Target, a Streptomyces serine/threonine protein kinase (possibly a single domain of it): MARGSRPPGGTPTASAGARVPRAFLGTWKGRVTAEAGAVDIPAGTFTVTLRGGAAGREVGRVVQHDILGNRICEDTLVLRTATADTLVTDGSASEASTGVCTGGTHTVTLRLGGGKLHYTSDDAAAGRPHATLDRAE

Starting binder, a 68-residue minibinder: NEENLSPEEKKRRKEIVEKYLEEHRDEFIKAWSSITTEEERKRFEFILKQFAASGYRYILEKLEKAKQ

Modelled complex:
Amino acid sequence: MARGSRPPGGTPTASAGARVPRAFLGTWKGRVTAEAGAVDIPAGTFTVTLRGGAAGREVGRVVQHDILGNRICEDTLVLRTATADTLVTDGSASEASTGVCTGGTHTVTLRLGGGKLHYTSDDAAAGRPHATLDRAE
Amino acid sequence: NEENLSPEEKKRRKEIVEKYLEEHRDEFIKAWSSITTEEERKRFEFILKQFAASGYRYILEKLEKAKQ
């Protein structure tokens, strides 16, 4: 009988109940681009605030401002999965939205790279908005 | 909301929208000219409403004139 190669019980596995890594935390801001017809156009600015938390919980918010500086849309982000450099979240408009916002739930992916936070969305009605965000704090 | 703004505030907002449109004019003209379906038009107008607020109608008016 071959000896087992498995470690003894009690070794924690970090993949279950993933949490937002520290490197994501804080406030990020940048210009938004959205698909309009055959091209992308500028679509205002996003402010993304990530406060942390575990999968299944609200971990942040995305606020869209118009070119006049007024807050128009606010989405909550509920964490689905996390790795060291990627968050996959469920985004949906919050009760605090005051402008024209898409309804329903859409996937928002946040990726760290090059000192930036890369935001992408699968929300086709909003033109699958995307942004490269700088840390604002 | 927009309907309750003073004439002075409406003018200020229009001027901001005009500056933004001029800074991105080629992108907006290219996007508007590439639209061939009503679904694409509604999406373009939705995006404009989100970032330009009440100024979106002014932007659309300018883009229509540029096509002529």
């Amino acid at each position: 009988m071959a000896r087992g190669s498995r470690p003894p019980g009690g070794t924690p596995t970090a993949s279950a109940g993933a949490r937002v890594p520290r490197a994501f935390l804080g406030t990020w801001k940048g210009r938004v681009t959205a698909e309009a017809g055959a091209v992308d156009i500028p679509a205002g600015t996003f402010t993304v605030t990530l406060r942390g938390g575990a999968a299944g919980r609200e971990v942040g918010r995305v606020v869209q401002h118009d070119i006049l500086g007024n807050r128009i849309c606010e989405d909550t982000l509920v964490l689905r999965t996390a790795t060291a450099d990627t968050l996959v979240t469920d985004g949906s408009a919050s009760e605090a939205s005051t402008g024209v916002c898409t309804g329903g739930t859409h996937t928002v992916t946040l990726r760290l790279g090059g000192g930036k936070l890369h935001y992408t969305s699968d929300d086709a009605a909003a033109g699958r908005p995307h942004a490269t965000l700088d840390r604002a704090e | 909301n927009e309907e309750n703004l003073s004439p002075e505030e409406k003018k200020r907002r229009k001027e901001i929208v005009e500056k933004y449109l001029e800074e991105h004019r080629d992108e907006f003209i290219k996007a508007w000219s590439s639209i061939t379906t009503e679904e694409e038009r509604k999406r373009f107008e939705f995006i404009l409403k989100q970032f330009a607020a009440s100024g979106y109608r002014y932007i659309l008016e300018k883009l229509e004139k540029a096509k002529q």

The site on the target was largely nonpolar. Its strands contributed A34, A36, V39, I41, P42, A43 and I72, along with polar residues such as R31 and Q64, while its loops supplied D66 to L68, V100 to T102 and A124 to G127. The binder's first helix ran past target L68, I67, P42 and V39. Its second helix set F44, F46, I47 and F51 against the nonpolar surface, and its Q50 hydrogen-bonded to the target's Q64 and V100 backbone. Substitutions always refer to the binder. All structures, and all judgments of whether binding rose, fell or held, came from computation rather than experiment.

## Variant 1: R13Q and D26E

R13Q and D26E, both in helix 1, were predicted to be neutral together. Glutamine lay against target L68 as arginine had, suggesting that this contact did not need a positive charge. Position 26 had no persistent partner with either acid. The starting design remained the running best.

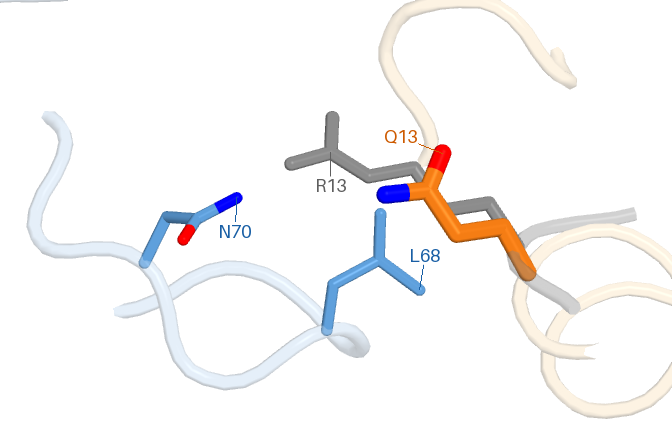
R13Q near target L68 and N70, with the old side chain in gray, the new one in orange and target residues in blue. Only one of the repeated predictions is pictured each time, with dashes for its possible hydrogen bonds; the description keeps to bonds found in a majority of the models.

## Variant 2: Y20E and I47L

Y20E in helix 1 and I47L in helix 2 gave a large predicted gain. The tyrosine had rested on target P42 and I67; glutamate kept I67 and formed a salt bridge with target R31. Leucine, which branches farther from the backbone than isoleucine, retained target A34 and I41 and exchanged A43 for A36.

Nearby contacts shifted too: binder Q50 reached target A43 and binder A52 reached I67, while binder S34 lost its hydrogen bond to the target's A38 backbone. Charge pairing and a better nonpolar fit may both have helped, but their shares could not be separated. This variant became the running best.

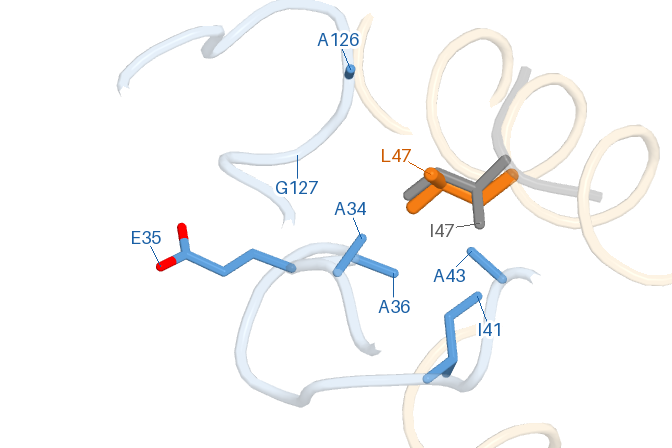
I47L among target A34, A36, I41 and A43.

## Variant 3: R43L and A53L

R43L in helix 2 and A53L in the following loop were predicted to boost binding. Arginine had hydrogen-bonded to the target's A124 backbone, whereas leucine settled against A126 and G127, small residues that allow a close approach. L53 preserved the backbone hydrogen bond to target D66 and reached I72, which alanine had not. Binder A31 also met target V39. The added nonpolar contact plausibly outweighed the lost hydrogen bond, and both leucines were carried forward in the new running best.

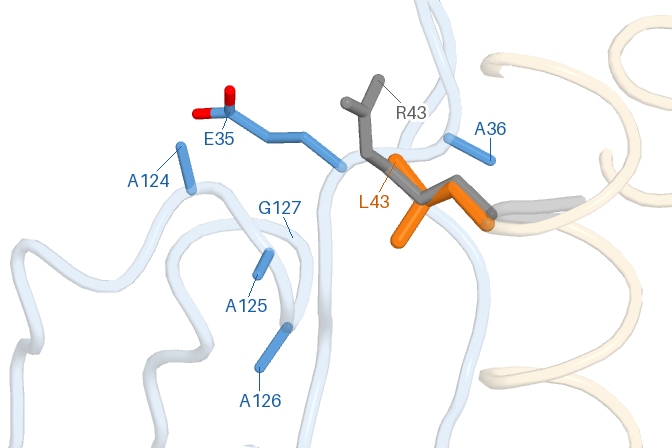
R43L beside the target loop from A124 to G127.

## Variant 4: L43R and F51Y

With L43R and F51Y, both in helix 2, predicted affinity was lower. The restored arginine traded target A126 and G127 for its earlier hydrogen bond to A124. Tyrosine kept the phenylalanine's contacts with target P42 and I67, including the backbone-to-backbone hydrogen bond with I67, and touched A43, which binder Q50 no longer did. A hydroxyl in nonpolar surroundings could have been costly, as could the reversion at 43. Neither was kept.

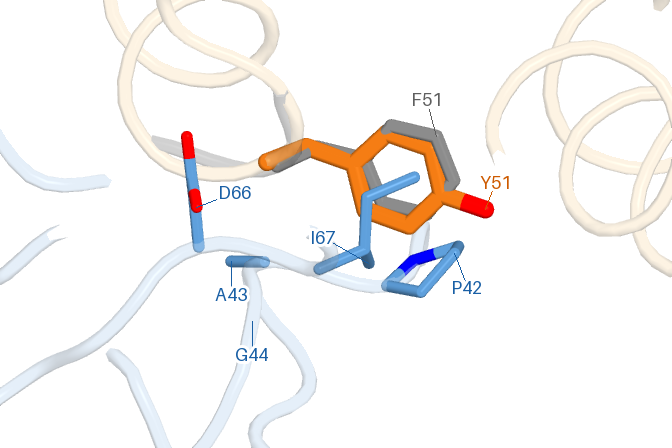
F51Y beside target P42, A43 and I67.

## Variant 5: K49L and F51W

The helix 2 pair K49L and F51W was strongly disfavored by the calculation. Lysine had only grazed target I72 and V100, and leucine merely brushed V100. Tryptophan held the existing contacts at 51 and added target A43, but binder Q50 lost A43 and binder L43 lost A126. The larger ring may have nudged the helix out of place, although K49L could have contributed. The running best stood.

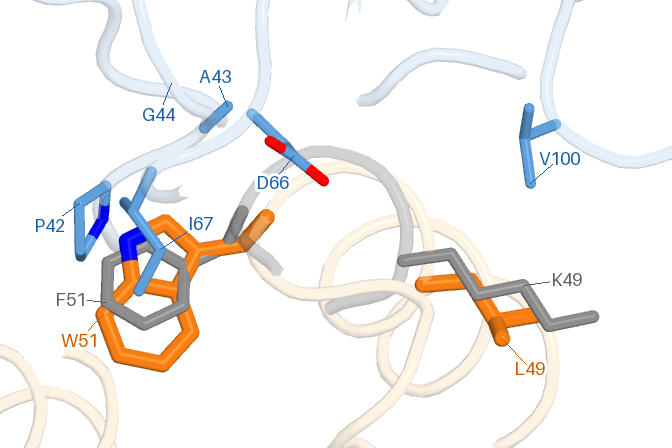
F51W and K49L with target P42, A43, I67 and V100.

## Variant 6: W32F and F51L

W32F in helix 1 and F51L in helix 2 left predicted affinity about the same, and were not adopted. Neither ring at 32 engaged the target consistently. L51 retained target P42, I67 and the backbone hydrogen bond, so an aromatic ring seemed dispensable there. Target A43 again passed from binder Q50 to residue 51, making that exchange alone an unlikely explanation for the preceding losses.

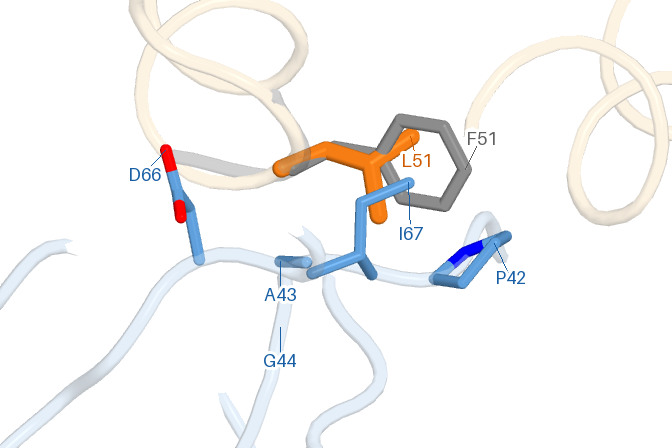
F51L next to target P42, A43 and I67.

## Variant 7: L47F and Q50H

A large predicted loss followed L47F and Q50H in helix 2. Phenylalanine kept the leucine's partners and spread onto target E35, A126 and G127, while binder L43 and F46 both lost A126, and F46 also lost C101. Histidine preserved the hydrogen bond to the target's V100 backbone but touched Q64 without bonding to it. Crowding at 47, the missing bond at 50, or both could have been responsible. The pair was discarded.

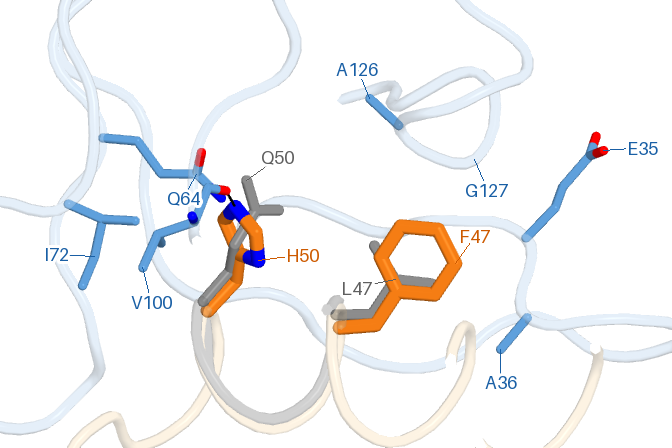
Q50H and L47F with target E35, A36, Q64, V100, A126 and G127.

## Variant 8: E27K and A31N

The calculation was indifferent to E27K and A31N in helix 1. Position 27 stayed against target V39 despite the charge reversal. Asparagine kept the alanine's V39 contact, reached target A36 and hydrogen-bonded to the backbone of A38 and V39, while binder L43 lost A126. Such bonds may do little more than replace those made with water. The running best was unchanged.

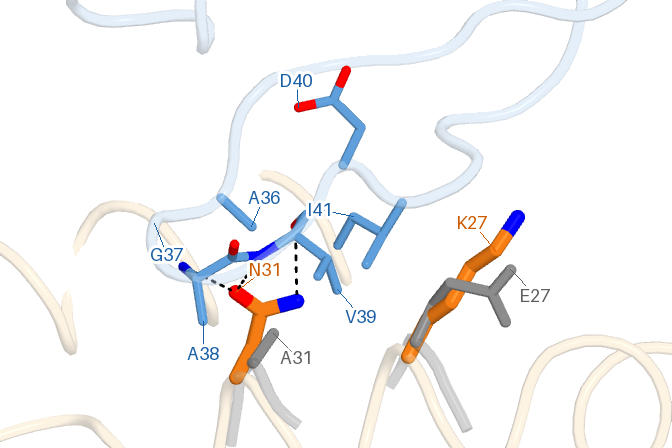
A31N and E27K along target A36 to I41.

## Variant 9: F44L and Q50Y

F44L and Q50Y, in helix 2, were predicted to be severely deleterious. The variant could not be placed reliably on the target, so its contacts could not be interpreted. In the running best, F44 had covered target I41, and Q50 had fitted between A43 and I72 while bonding to Q64 and V100. Tyrosine may have been too bulky for that space, but the smaller residue at 44 could also have mattered. Both were dropped.

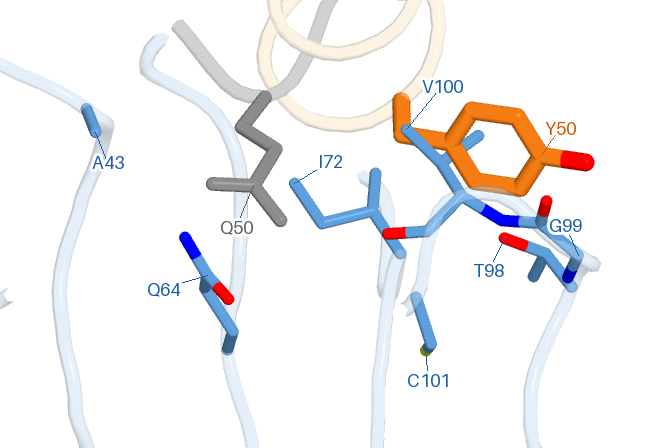
Q50Y, with the variant laid onto the earlier design's pose, near target A43, Q64, I72 and V100.

## Variant 10: L43K and F51L

Combining L43K and F51L in helix 2 produced no clear predicted change, and the running best stayed. Lysine left target A126 and G127 to hydrogen-bond with the A124 backbone, much as arginine had. L51 again retained the phenylalanine's contacts and added target A43. Since F51L had also appeared in a neutral pair in variant 6, position 43 evidently tolerated a cation. That cast some suspicion on the tyrosine in variant 4, though lysine and arginine need not behave alike.

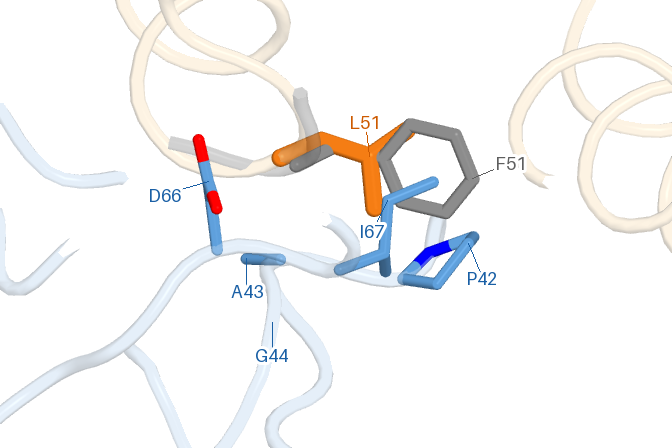
F51L with target P42, A43, D66 and I67.

## Variant 11: K30R and L53F

K30R in helix 1 and L53F in the loop were predicted to preserve binding. Arginine leaned on target V39 as lysine had. Phenylalanine maintained the backbone bond to target D66 and the I72 contact, and extended to V100. There appeared to be room for a ring, but no evident benefit, and neither substitution was retained.

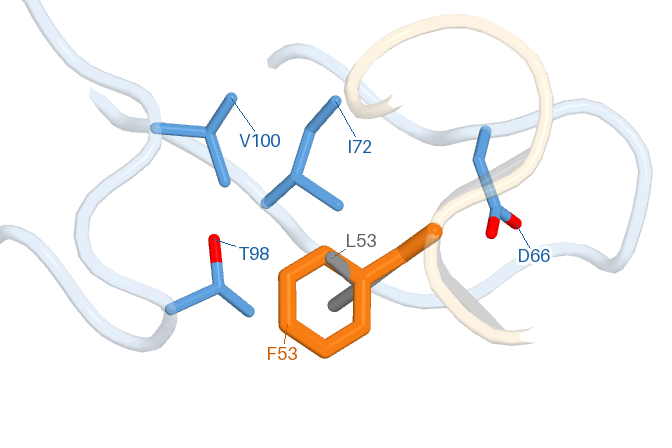
L53F near target D66, I72 and V100.

## Variant 12: R13Y and F51K

R13Y in helix 1 with F51K in helix 2 was predicted to diminish binding sharply. Tyrosine simply took over the arginine's contact with target L68. Lysine kept P42 and the backbone hydrogen bond, but gave up nonpolar contact with I67 and brought a positive charge close to target R31. Repulsion and poorer hydrophobic cover made F51K the likelier cause, though it was not tried alone. The variant was set aside.

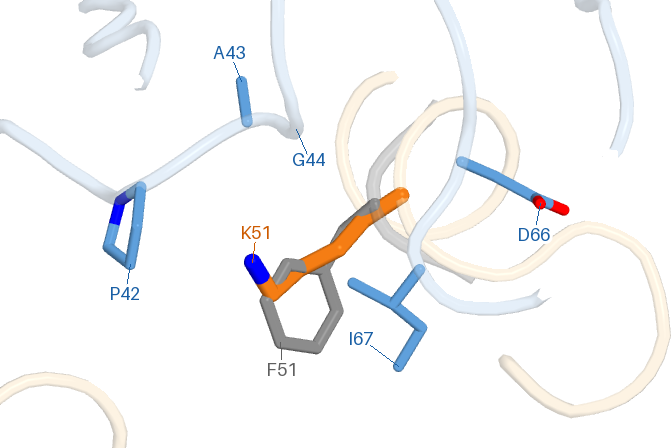
F51K beside target P42, A43 and I67.

## Variant 13: R13N and W32F

Predicted affinity held steady with R13N and W32F in helix 1. Even the short asparagine reached target L68, and position 32 again had no lasting contact. Both positions appeared permissive, and the running best carried on without either change.

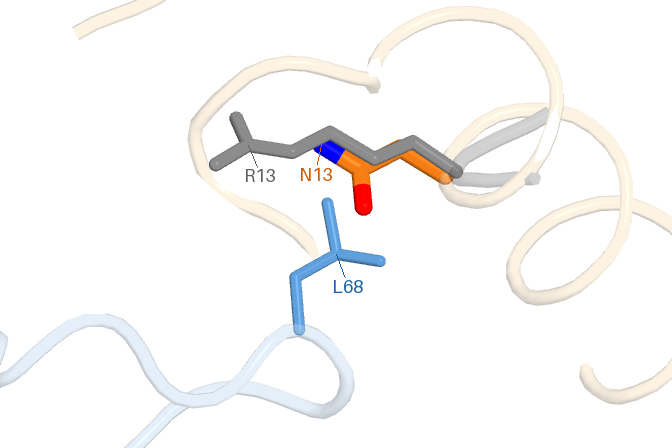
R13N next to target L68.

## Variant 14: F46K and Q50I

F46K and Q50I in helix 2 were disfavored by the calculation. The phenylalanine had spanned target V100, C101, T102 and A126; lysine replaced all this with a hydrogen bond to the A125 backbone. Isoleucine touched target A43, Q64 and V100, but lost I72 and could not reproduce the glutamine's hydrogen bonds. Either change offered a reasonable explanation, and neither was carried forward.

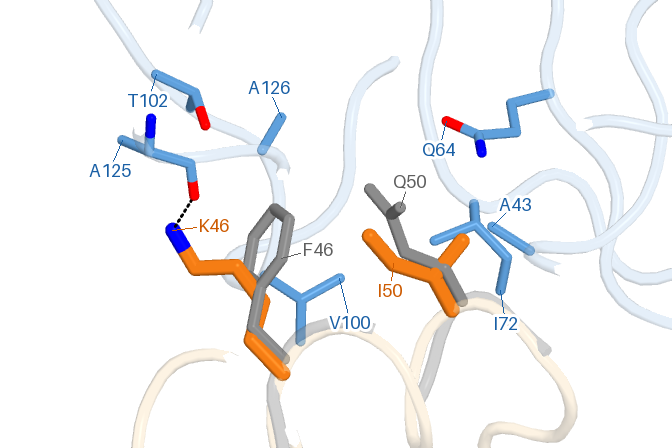
Q50I and F46K with target Q64, V100, T102, A125 and A126.

## Variant 15: E20Q and Q50L

For E20Q in helix 1 and Q50L in helix 2, predicted affinity was much lower. Q20 still touched target I67 but, being uncharged, lost the salt bridge to R31. L50 met target A43 and Q64 without hydrogen bonding and no longer reached I72 or V100, while binder F46 lost C101. Polar pairings thus vanished at both positions, and the cost could not be assigned to one. The running best was retained.

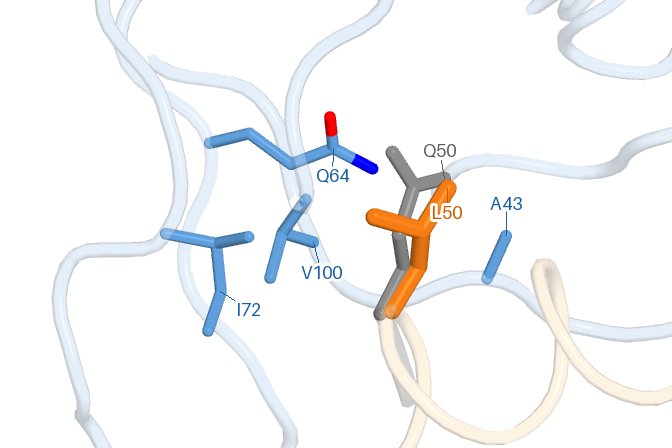
Q50L among target A43, Q64, I72 and V100.

## Variant 16: E27D and S54F

E27D in helix 1 and S54F in the loop were predicted to be neutral. The shorter acid still met target V39. Serine had skimmed target D66, L68 and N70, whereas phenylalanine rested on N70, a polar partner that probably offered the ring little. Neither was adopted.

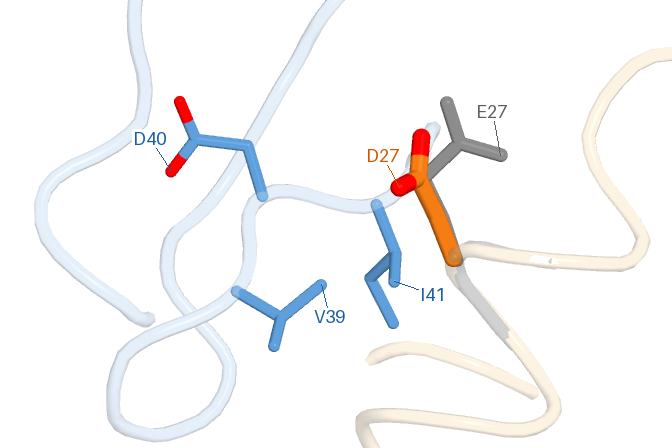
E27D beside target V39, D40 and I41.

## The overall best and what the target favors

The best design was variant 3, carrying Y20E, R43L, I47L and A53L, with a confidently modelled interface and a large predicted gain over the start.

Its sequence: NEENLSPEEKKRRKEIVEKELEEHRDEFIKAWSSITTEEERKLFEFLLKQFALSGYRYILEKLEKAKQ

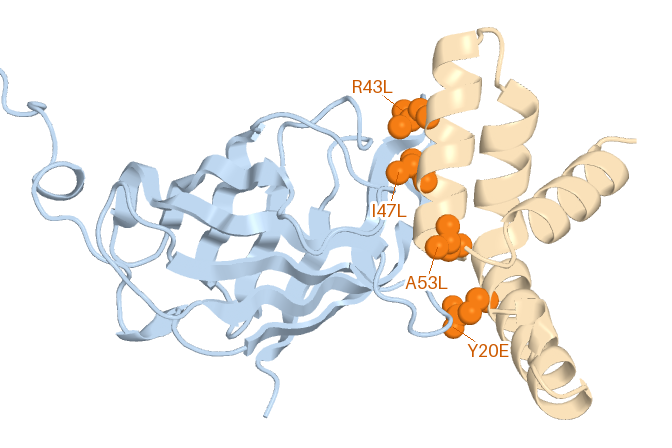
The final complex, with the target in pale blue, the binder in pale orange and side chains that differ from the start as orange spheres.

The predictions favored a fitted nonpolar face with well-placed polar partners, although paired substitutions left individual contributions uncertain. On the binder, that meant an acid at 20 facing target R31, and glutamine at 50 bonding to target Q64 and the V100 backbone. Every variant that replaced Q50 was predicted to bind less well. Around these, the favored design had leucine at 47 over target A34, A36 and I41, F46 across the V100 loop, and F28 and F44 on I41. Phenylalanine or leucine suited 51, beside target P42 and I67, and also 53, beside I72, with both positions making backbone hydrogen bonds. Binder positions 13, 27, 30 and 32 tolerated change, and 43 accepted leucine or lysine.

The calculations argued against tyrosine, tryptophan or lysine at 51, a bulky ring at 47, lysine at 46, and removal of the polar pairings at 20 and 50. Extra contacts alone did not reliably raise predicted affinity.